# Substitutions in a minibinder against ribosome-binding factor A

The surface that the binder covers on ribosome-binding factor A, here from the bacterial candidate phyla, spans a helix near the N terminus, the neighbouring β-strands and the C-terminal helix. It mixes hydrophobic side chains with charged and polar groups. The 94-residue binder starts with its first helix across this surface, flanked by its second and third. All structures and binding outcomes here come from computation, not measurement.

Target sequence: MATNRIKQINALLQSQLSRLLLKELDFKEGIIATVIKVDTTKDLSICRVFLSVMPEKETRETLKFLRRNVVSLQMALNKKVFLRKTPKLVFLPYQETEEIRVEKLLEEL

Starting binder: DEEEEEEDPKDTLIVEAQQLIHIAFKRYIKAKKSNSSSSSEKSSGKLSFKKFMKALNKLYKLIEKYPSNGGFREELEEFLIDLQKQLIEFQKPN

In silico complex, binder last:
């Protein structure tokens, strides 16, 4: 019941963040960052954003870039997402366990 | 609240395809870097490339279903251009 609502919010946030990363930010040349998963608290206070970065060596720098731009990302997200409050974004590197879920989707092709 | 219902089902599918391509490509690069040492890893590199091409074809099929002037399609085309730039750079002989 409550899990369904947070799943829908996570899907919305993931979609909007994926679009914002593609459209609103000028990453350093040759860097691609993809939102793999988001995990939002039920009270909408925190949204953990798990990113995979190519090339992998650029991960730390890319996370720092996102953190420096977090206020503008939150403002843009607030304009796109009409939730009671826009959660605080926390950018994290993608964990191997999340990669297993995506690998499963690849195998089902 | 109607704001919570802005998620378009097409957006969900395209985000999944974007994830698949990103992970498949990343695995392909890792496998190709490690295949210099063994034949079993060379075989793994071929599987990773096949999975990458499969994910790429899936995204192209999703793009064909999307209206050409929808903006979201333009965002996906930029992603594909960036991905192709990385593929070209990776395949350079230098």
């Amino acid at each position: 019941m409550a899990t369904n609502r947070i799943k829908q919010i996570n899907a919305l946030l993931q979609s909007q963040l994926s679009r914002l990363l593609l459209k609103e930010l000028d990453f350093k040349e040759g860097i691609i960052a993809t939102v793999i998963k988001v995990d939002t608290t039920k009270d909408l206070s925190i949204c953990r954003v798990f990113l995979s970065v190519m090339p992998e060596k650029e991960t730390r720098e890319t996370l720092k870039f996102l953190r420096r731009n977090v206020v503008s990302l939150q403002m843009a997200l607030n304009k796109k997402v009409f939730l009671r409050k826009t959660p605080k974004l926390v950018f994290l590197p993608y964990q191997e366990t999340e990669e297993i879920r995506v690998e499963k989707l690849l195998e089902e092709l | 609240d109607e704001e919570e219902e802005e998620e378009d089902p097409k957006d969900t599918l395209i985000v999944e395809a974007q994830q698949l391509i990103h992970i498949a490509f990343k695995r392909y690069i890792k496998a190709k870097k490690s295949n210099s040492s063994s034949s079993s890893e060379k075989s793994s590199g071929k599987l990773s490339f096949k999975k990458f091409m499969k994910a790429l074809n899936k995204l192209y099929k999703l793009i064909e279903k999307y209206p050409s002037n929808g903006g979201f399609r333009e965002e996906l085309e930029e992603f594909l251009i960036d991905l192709q730039k990385q593929l070209i750079e990776f395949q350079k002989p230098n």

Each mutant is made from the best design so far and compared with it. Target residues are labelled as such; all others are the binder's.

## F to Y at position 72, L to M at position 83, Q to V at position 86

In the third helix, F72 rests against target R19 and L83 against target I32, while Q86 hydrogen-bonds to the backbone of target G30 and M54. The mutant is predicted to bind more loosely and is set aside. No reliable pose emerges. Valine cannot make the hydrogen bonds of Q86, which is one possible cause.

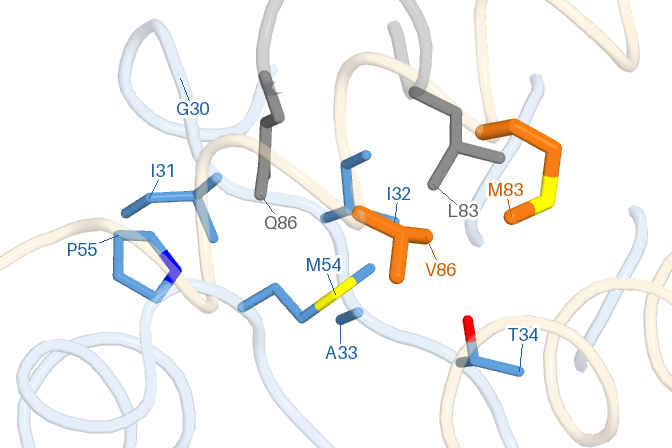
Q to V at position 86 and L to M at position 83, overlaid on the earlier pose near target G30, I32 and M54, with old side chains gray, new ones orange and target residues blue. Throughout, dashed lines are the polar contacts of just the one model drawn; the text counts only contacts that most of the models share.

## T to M at position 12, Q to A at position 19, N to D at position 69

T12 in the first helix and N69 in a loop have no lasting target contact; Q19 hydrogen-bonds to the backbone of target V35 and I36. This mutant is predicted to outperform the starting design and replaces it. M12 reaches target A11 and Q14, A19 lies against target I36, and D69 makes no steady contact. Added packing may outweigh the lost hydrogen bonds.

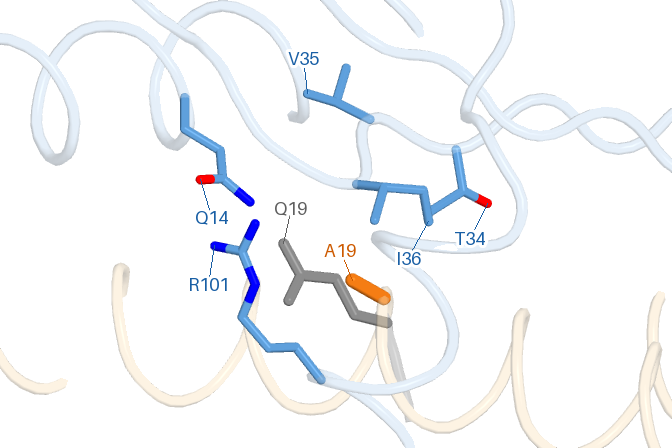
Q to A at position 19, beside target V35 and I36.

## V to A at position 15, K to I at position 51, F to Y at position 72

V15 touches target Q14, S15 and S18, K51 in the second helix pairs with target E103, and F72 meets target R19. Interaction is expected to be favoured, and all three substitutions are kept. The pose shifts: A15 touches only target S15, I51 packs against target V102 and L106, and Y72 stays on target R19. R27 gains a salt bridge to target E96, while several other contacts lapse. Isoleucine plausibly suits the hydrophobic face of the target's C-terminal helix.

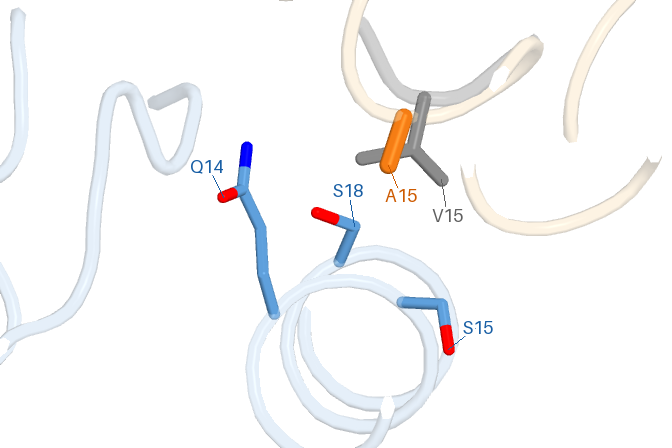
V to A at position 15, beside target Q14, S15 and S18.

## E to T at position 4, F to R at position 25, R to H at position 27

E4, in the N-terminal loop, has no stable partner. F25 lies on target M54, and R27 pairs with target E96. Predicted binding suffers greatly, and the mutant is dropped. The complex cannot be modelled with confidence. Arginine would put a charge against the methionine, and the shorter, mostly neutral histidine would probably lose the salt bridge.

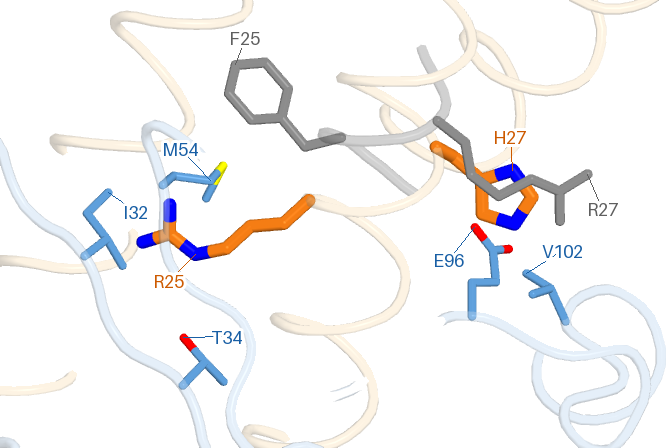
R to H at position 27 and F to R at position 25, overlaid on the earlier pose near target M54 and E96.

## K to T at position 10, D to E at position 11, L to I at position 20

In the first helix, K10 has no regular contact, D11 grazes target S15, and L20 meets target L105. The binder is predicted to be tighter, so the substitutions carry forward. E11 hydrogen-bonds to target Q16, I20 stays on target L105, and T10 remains unengaged. The extra methylene of glutamate may supply useful reach.

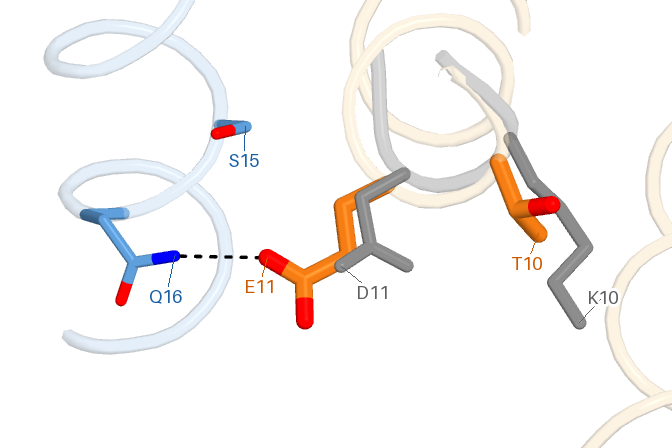
D to E at position 11 and K to T at position 10, with target S15 and Q16.

## E to K at position 11, H to L at position 22, R to E at position 27, L to F at position 47

E11 bonds to target Q16, R27 now pairs with target E99, and L47 brushes target E103. H22 sits among target I32, V53 and M54 and hydrogen-bonds to target T34 and S52. In the model, this mutant falls far short of the best design so far and is discarded. Its placement is uncertain. Leucine cannot replace the histidine's hydrogen bonds, and glutamate at 27 would face like charges, but neither effect is isolated.

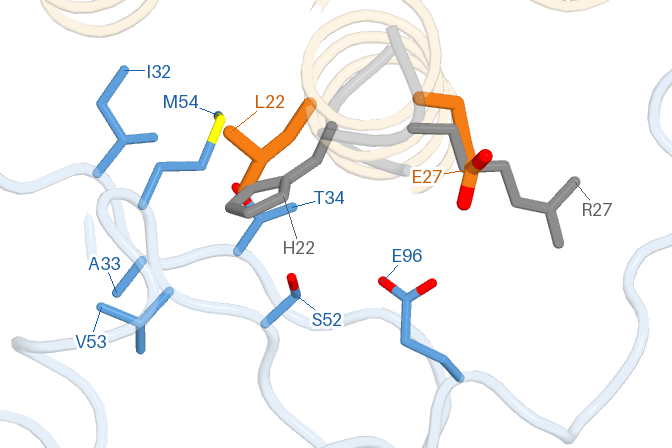
H to L at position 22 and R to E at position 27, overlaid on the earlier pose near target T34, S52 and E96.

## E to K at position 16

E16, in the first helix, only skims target L105. Reversing its charge is predicted to favour the interaction, and the substitution is retained. K16 forms a salt bridge with target E108 and lies against target L109. L13 also reaches target L109, and I20 adds target L106 and L109. The gain belongs to this one substitution, probably because lysine complements the acidic helix end while its aliphatic stem covers a leucine.

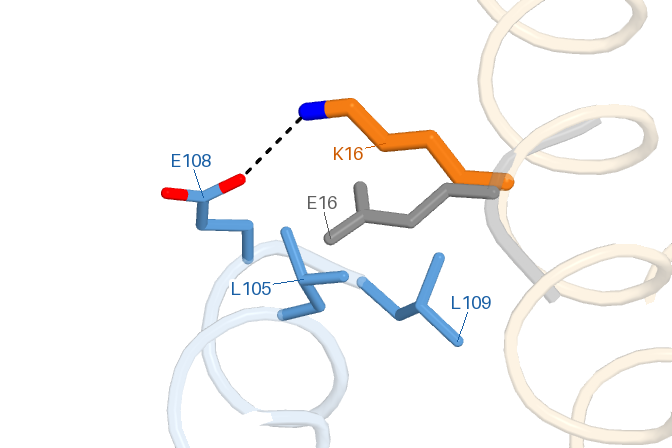
E to K at position 16, with target L105, E108 and L109.

## M to I at position 12, K to A at position 16, K to A at position 26, L to V at position 76

M12 touches target A11, K16 pairs with target E108, and L76 meets target L22. K26 hydrogen-bonds to target S52 and the backbone of target V53, and lies along target M54. Computed binding deteriorates sharply, and nothing is kept. No dependable pose is found. Removing both lysines and their polar contacts is a likely contributor.

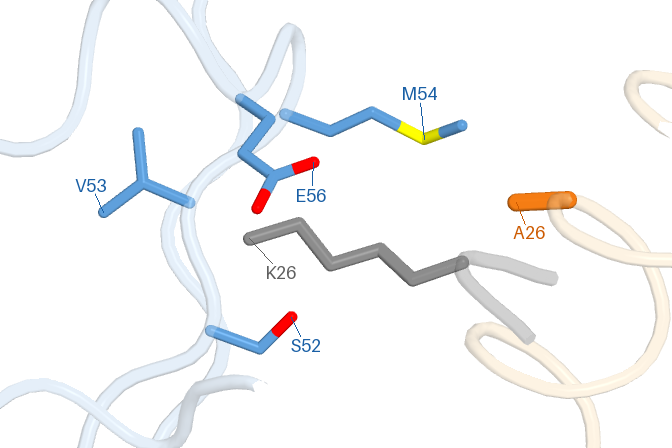
K to A at position 26, with target S52, V53, M54 and E56.

## E to D at position 7, A to N at position 19, A to S at position 55

E7, in the N-terminal loop, touches target L12; A19 sits against target I36, and A55 just reaches target L106. The binder is likely far looser, by prediction, and is rejected. Without a trustworthy pose the cause is unclear, although both alanines give way to polar residues beside hydrophobic partners.

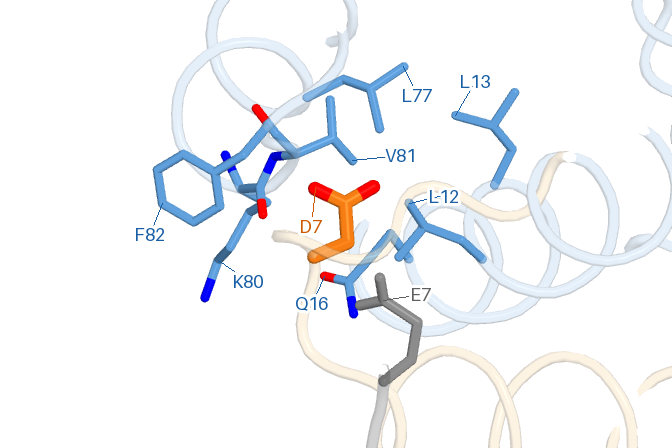
E to D at position 7, overlaid on the earlier pose near target L12.

## E to L at position 5, A to L at position 17, I to V at position 51

E5 has no steady partner, A17 grazes target L109, and I51 covers target V102 and E103. The mutant matches the best design so far in predicted binding and is not adopted. L5 meets target Q8 and I9, L17 packs against target L109, and V51 keeps both partners. K16 loses its salt bridge and I20 its contact with target L109, so gains and losses may cancel.

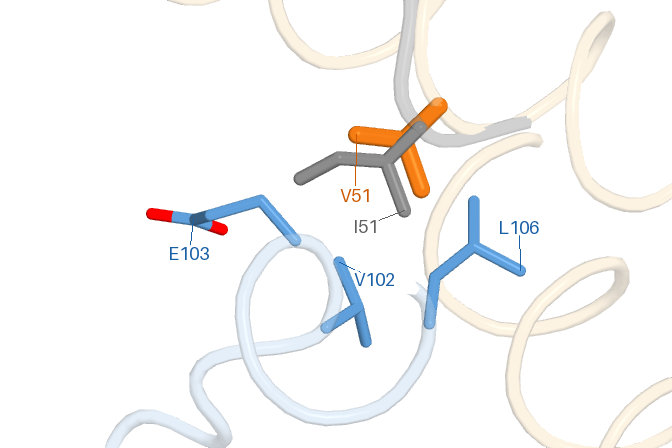
I to V at position 51, with target V102, E103 and L106.

## E to V at position 7, I to V at position 20, L to D at position 83

E7 meets target L12, I20 spans target L105, L106 and L109, and L83 covers target I32. Interaction is expected to be disfavoured, and the mutant is left behind. V7 touches target A11 and L12, but V20 retains only target L105, and D83 has no lasting contact. Thinner hydrophobic coverage at both sites is a reasonable explanation.

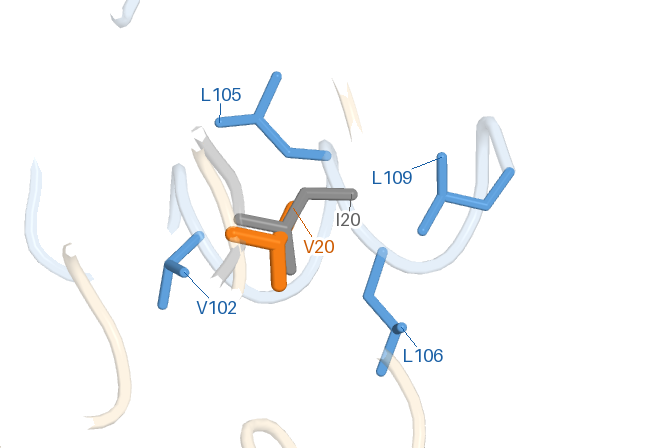
I to V at position 20, facing target V102, L105, L106 and L109.

## K to V at position 26

K26 extends from the first helix along target M54 to bond with target S52 and V53. Predicted binding suffers severely, so the lysine stays. The model finds no convincing pose. This single substitution shows that the position matters, presumably because short, nonpolar valine cannot donate those hydrogen bonds. The earlier alanine mutant fits that reading.

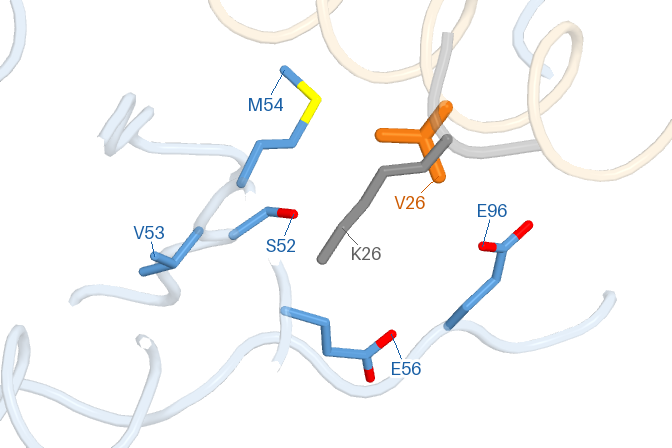
K to V at position 26, overlaid on the earlier pose near target S52, V53 and M54.

## K to R at position 26

The same lysine, with its bonds to target S52 and V53, is again replaced alone. The binder is predicted to be on par with the best design so far, which is unchanged. R26 keeps the bond to target S52 and forms a salt bridge with target E56, although H22 loses a backbone hydrogen bond. A long, positive donor appears sufficient here.

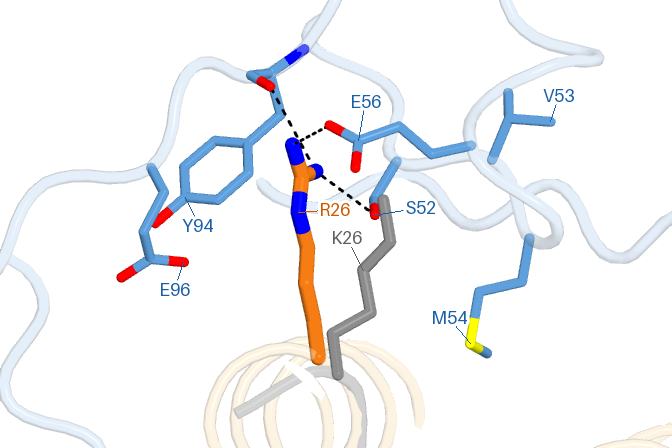
K to R at position 26, with target S52, M54 and E56.

## E to S at position 5, A to Q at position 15, A to K at position 19

E5 is unengaged, A15 sits against target Q14 and S15, and A19 against target I36. This mutant greatly underperforms in predicted binding and is abandoned. It yields no credible pose. Longer side chains may crowd these close approaches, although the starting design accommodates glutamine at 19.

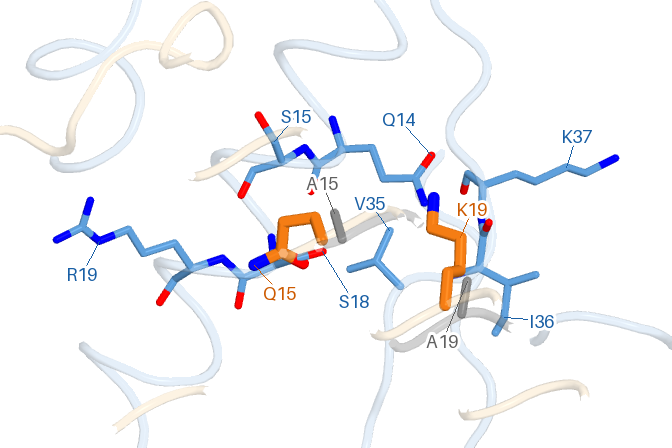
A to K at position 19 and A to Q at position 15, overlaid on the earlier pose near target Q14, S15 and I36.

## E to D at position 4, I to V at position 20, F to Y at position 25

E4 now touches target F82, I20 spans the three target leucines, and F25 lies on target M54. The model disfavours this interaction, and the substitutions are dropped. D4 loses its contact, V20 trades target L109 for target V102, and Y25 stays on target M54. I23 and R27 both lose target I100. Both mutants with V20 lose its contact with target L109, hinting that isoleucine's extra carbon is useful.

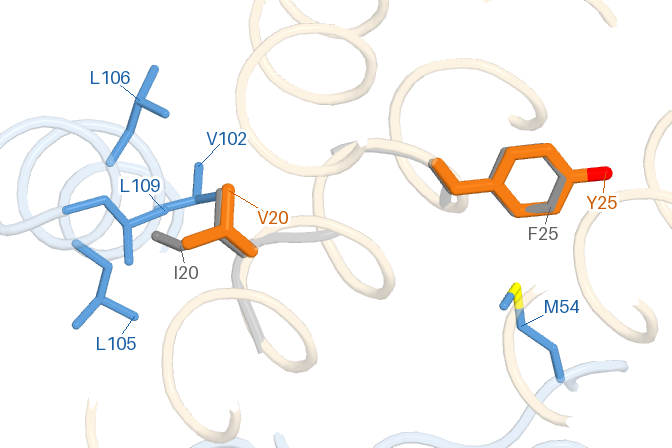
I to V at position 20 and F to Y at position 25, with target M54, L105, L106 and L109.

## A to V at position 15, K to Q at position 58, Q to T at position 86

A15 meets target Q14 and S15. K58 hydrogen-bonds to the backbone of target L109, and Q86 to that of target G30 and M54. Computed binding weakens, and the best design so far stands. V15 adds target S18, but Q58 keeps only packing against target L109, and T86 scarcely reaches target I32. E11 also loses its bond to target Q16. The missing hydrogen bonds probably outweigh the added contact.

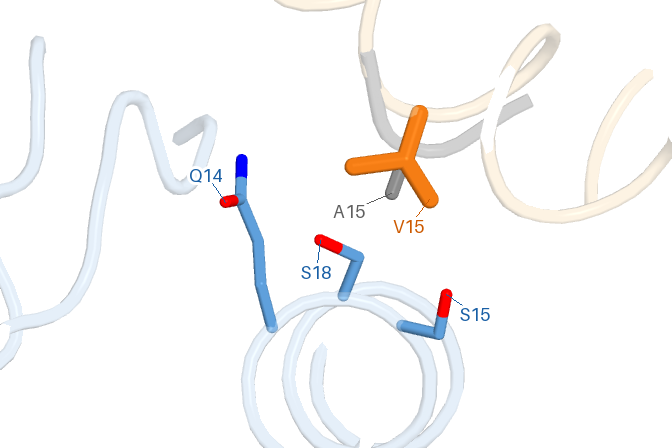
A to V at position 15, beside target Q14, S15 and S18.

## Q to M at position 18, E to D at position 75, F to Y at position 79, L to M at position 83

Q18 brushes target S18, L22 and T34. In the third helix, E75 touches target L22 and K23, while F79 and L83 cover target I32. The binder is predicted to be tighter, and all four substitutions are kept. M18, D75 and Y79 meet target L22, Y79 also hydrogen-bonds to target T34, and M83 spans target I32 and M54. Fuller coverage of this patch may explain the gain. With Y72 and M83 now both accommodated, valine at 86 becomes the likeliest liability in the first mutant.

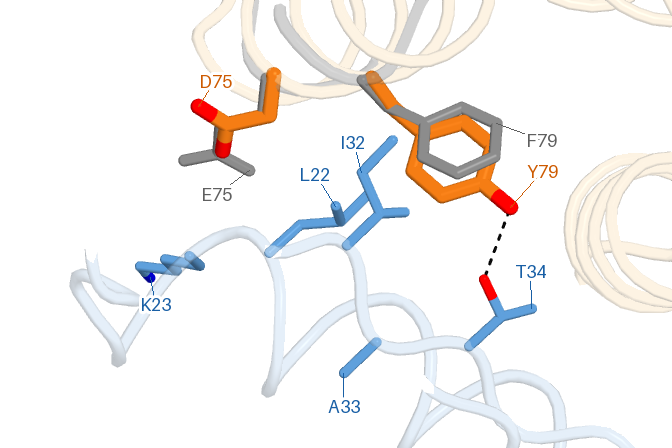
F to Y at position 79 and E to D at position 75, with target L22, K23, I32 and T34.

## What the target wants from a binder

That last mutant is the best design overall, with a confidently modelled interface and far better predicted binding than the start.

Final binder: DEEEEEEDPTEMLIAKAMAIIHIAFKRYIKAKKSNSSSSSEKSSGKLSFKIFMKALNKLYKLIEKYPSDGGYREDLEEYLIDMQKQLIEFQKPN

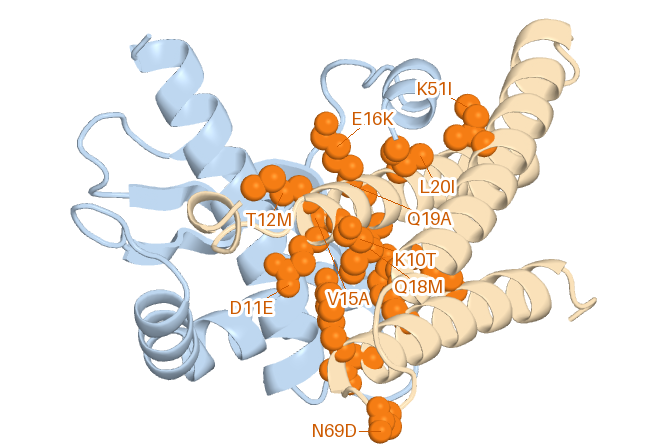
The final complex, with the target pale blue, the binder pale orange and side chains that differ from the start as orange spheres.

The predictions favour a first helix anchored on the target's strands, with H22 bonding to target T34 and S52 and a long positive residue, lysine or arginine, at 26. Lysine at 16 suits target E108. Only positions 16 and 26 are changed alone, so the other preferences are inferred from combined substitutions.

Hydrophobic I20, I23 and I51 cover the target's C-terminal region, while M18, F25, Y79 and M83 cover the patch of target L22, I32 and M54. Alanine suits positions 15 and 19, and E11, R27 and Q86 supply polar contacts with enough reach. The predictions argue against a short nonpolar residue at 26, acidic residues at 16, 27 or 83, bulkier residues at 15 and 19, and shortening the side chains at 20 or 86.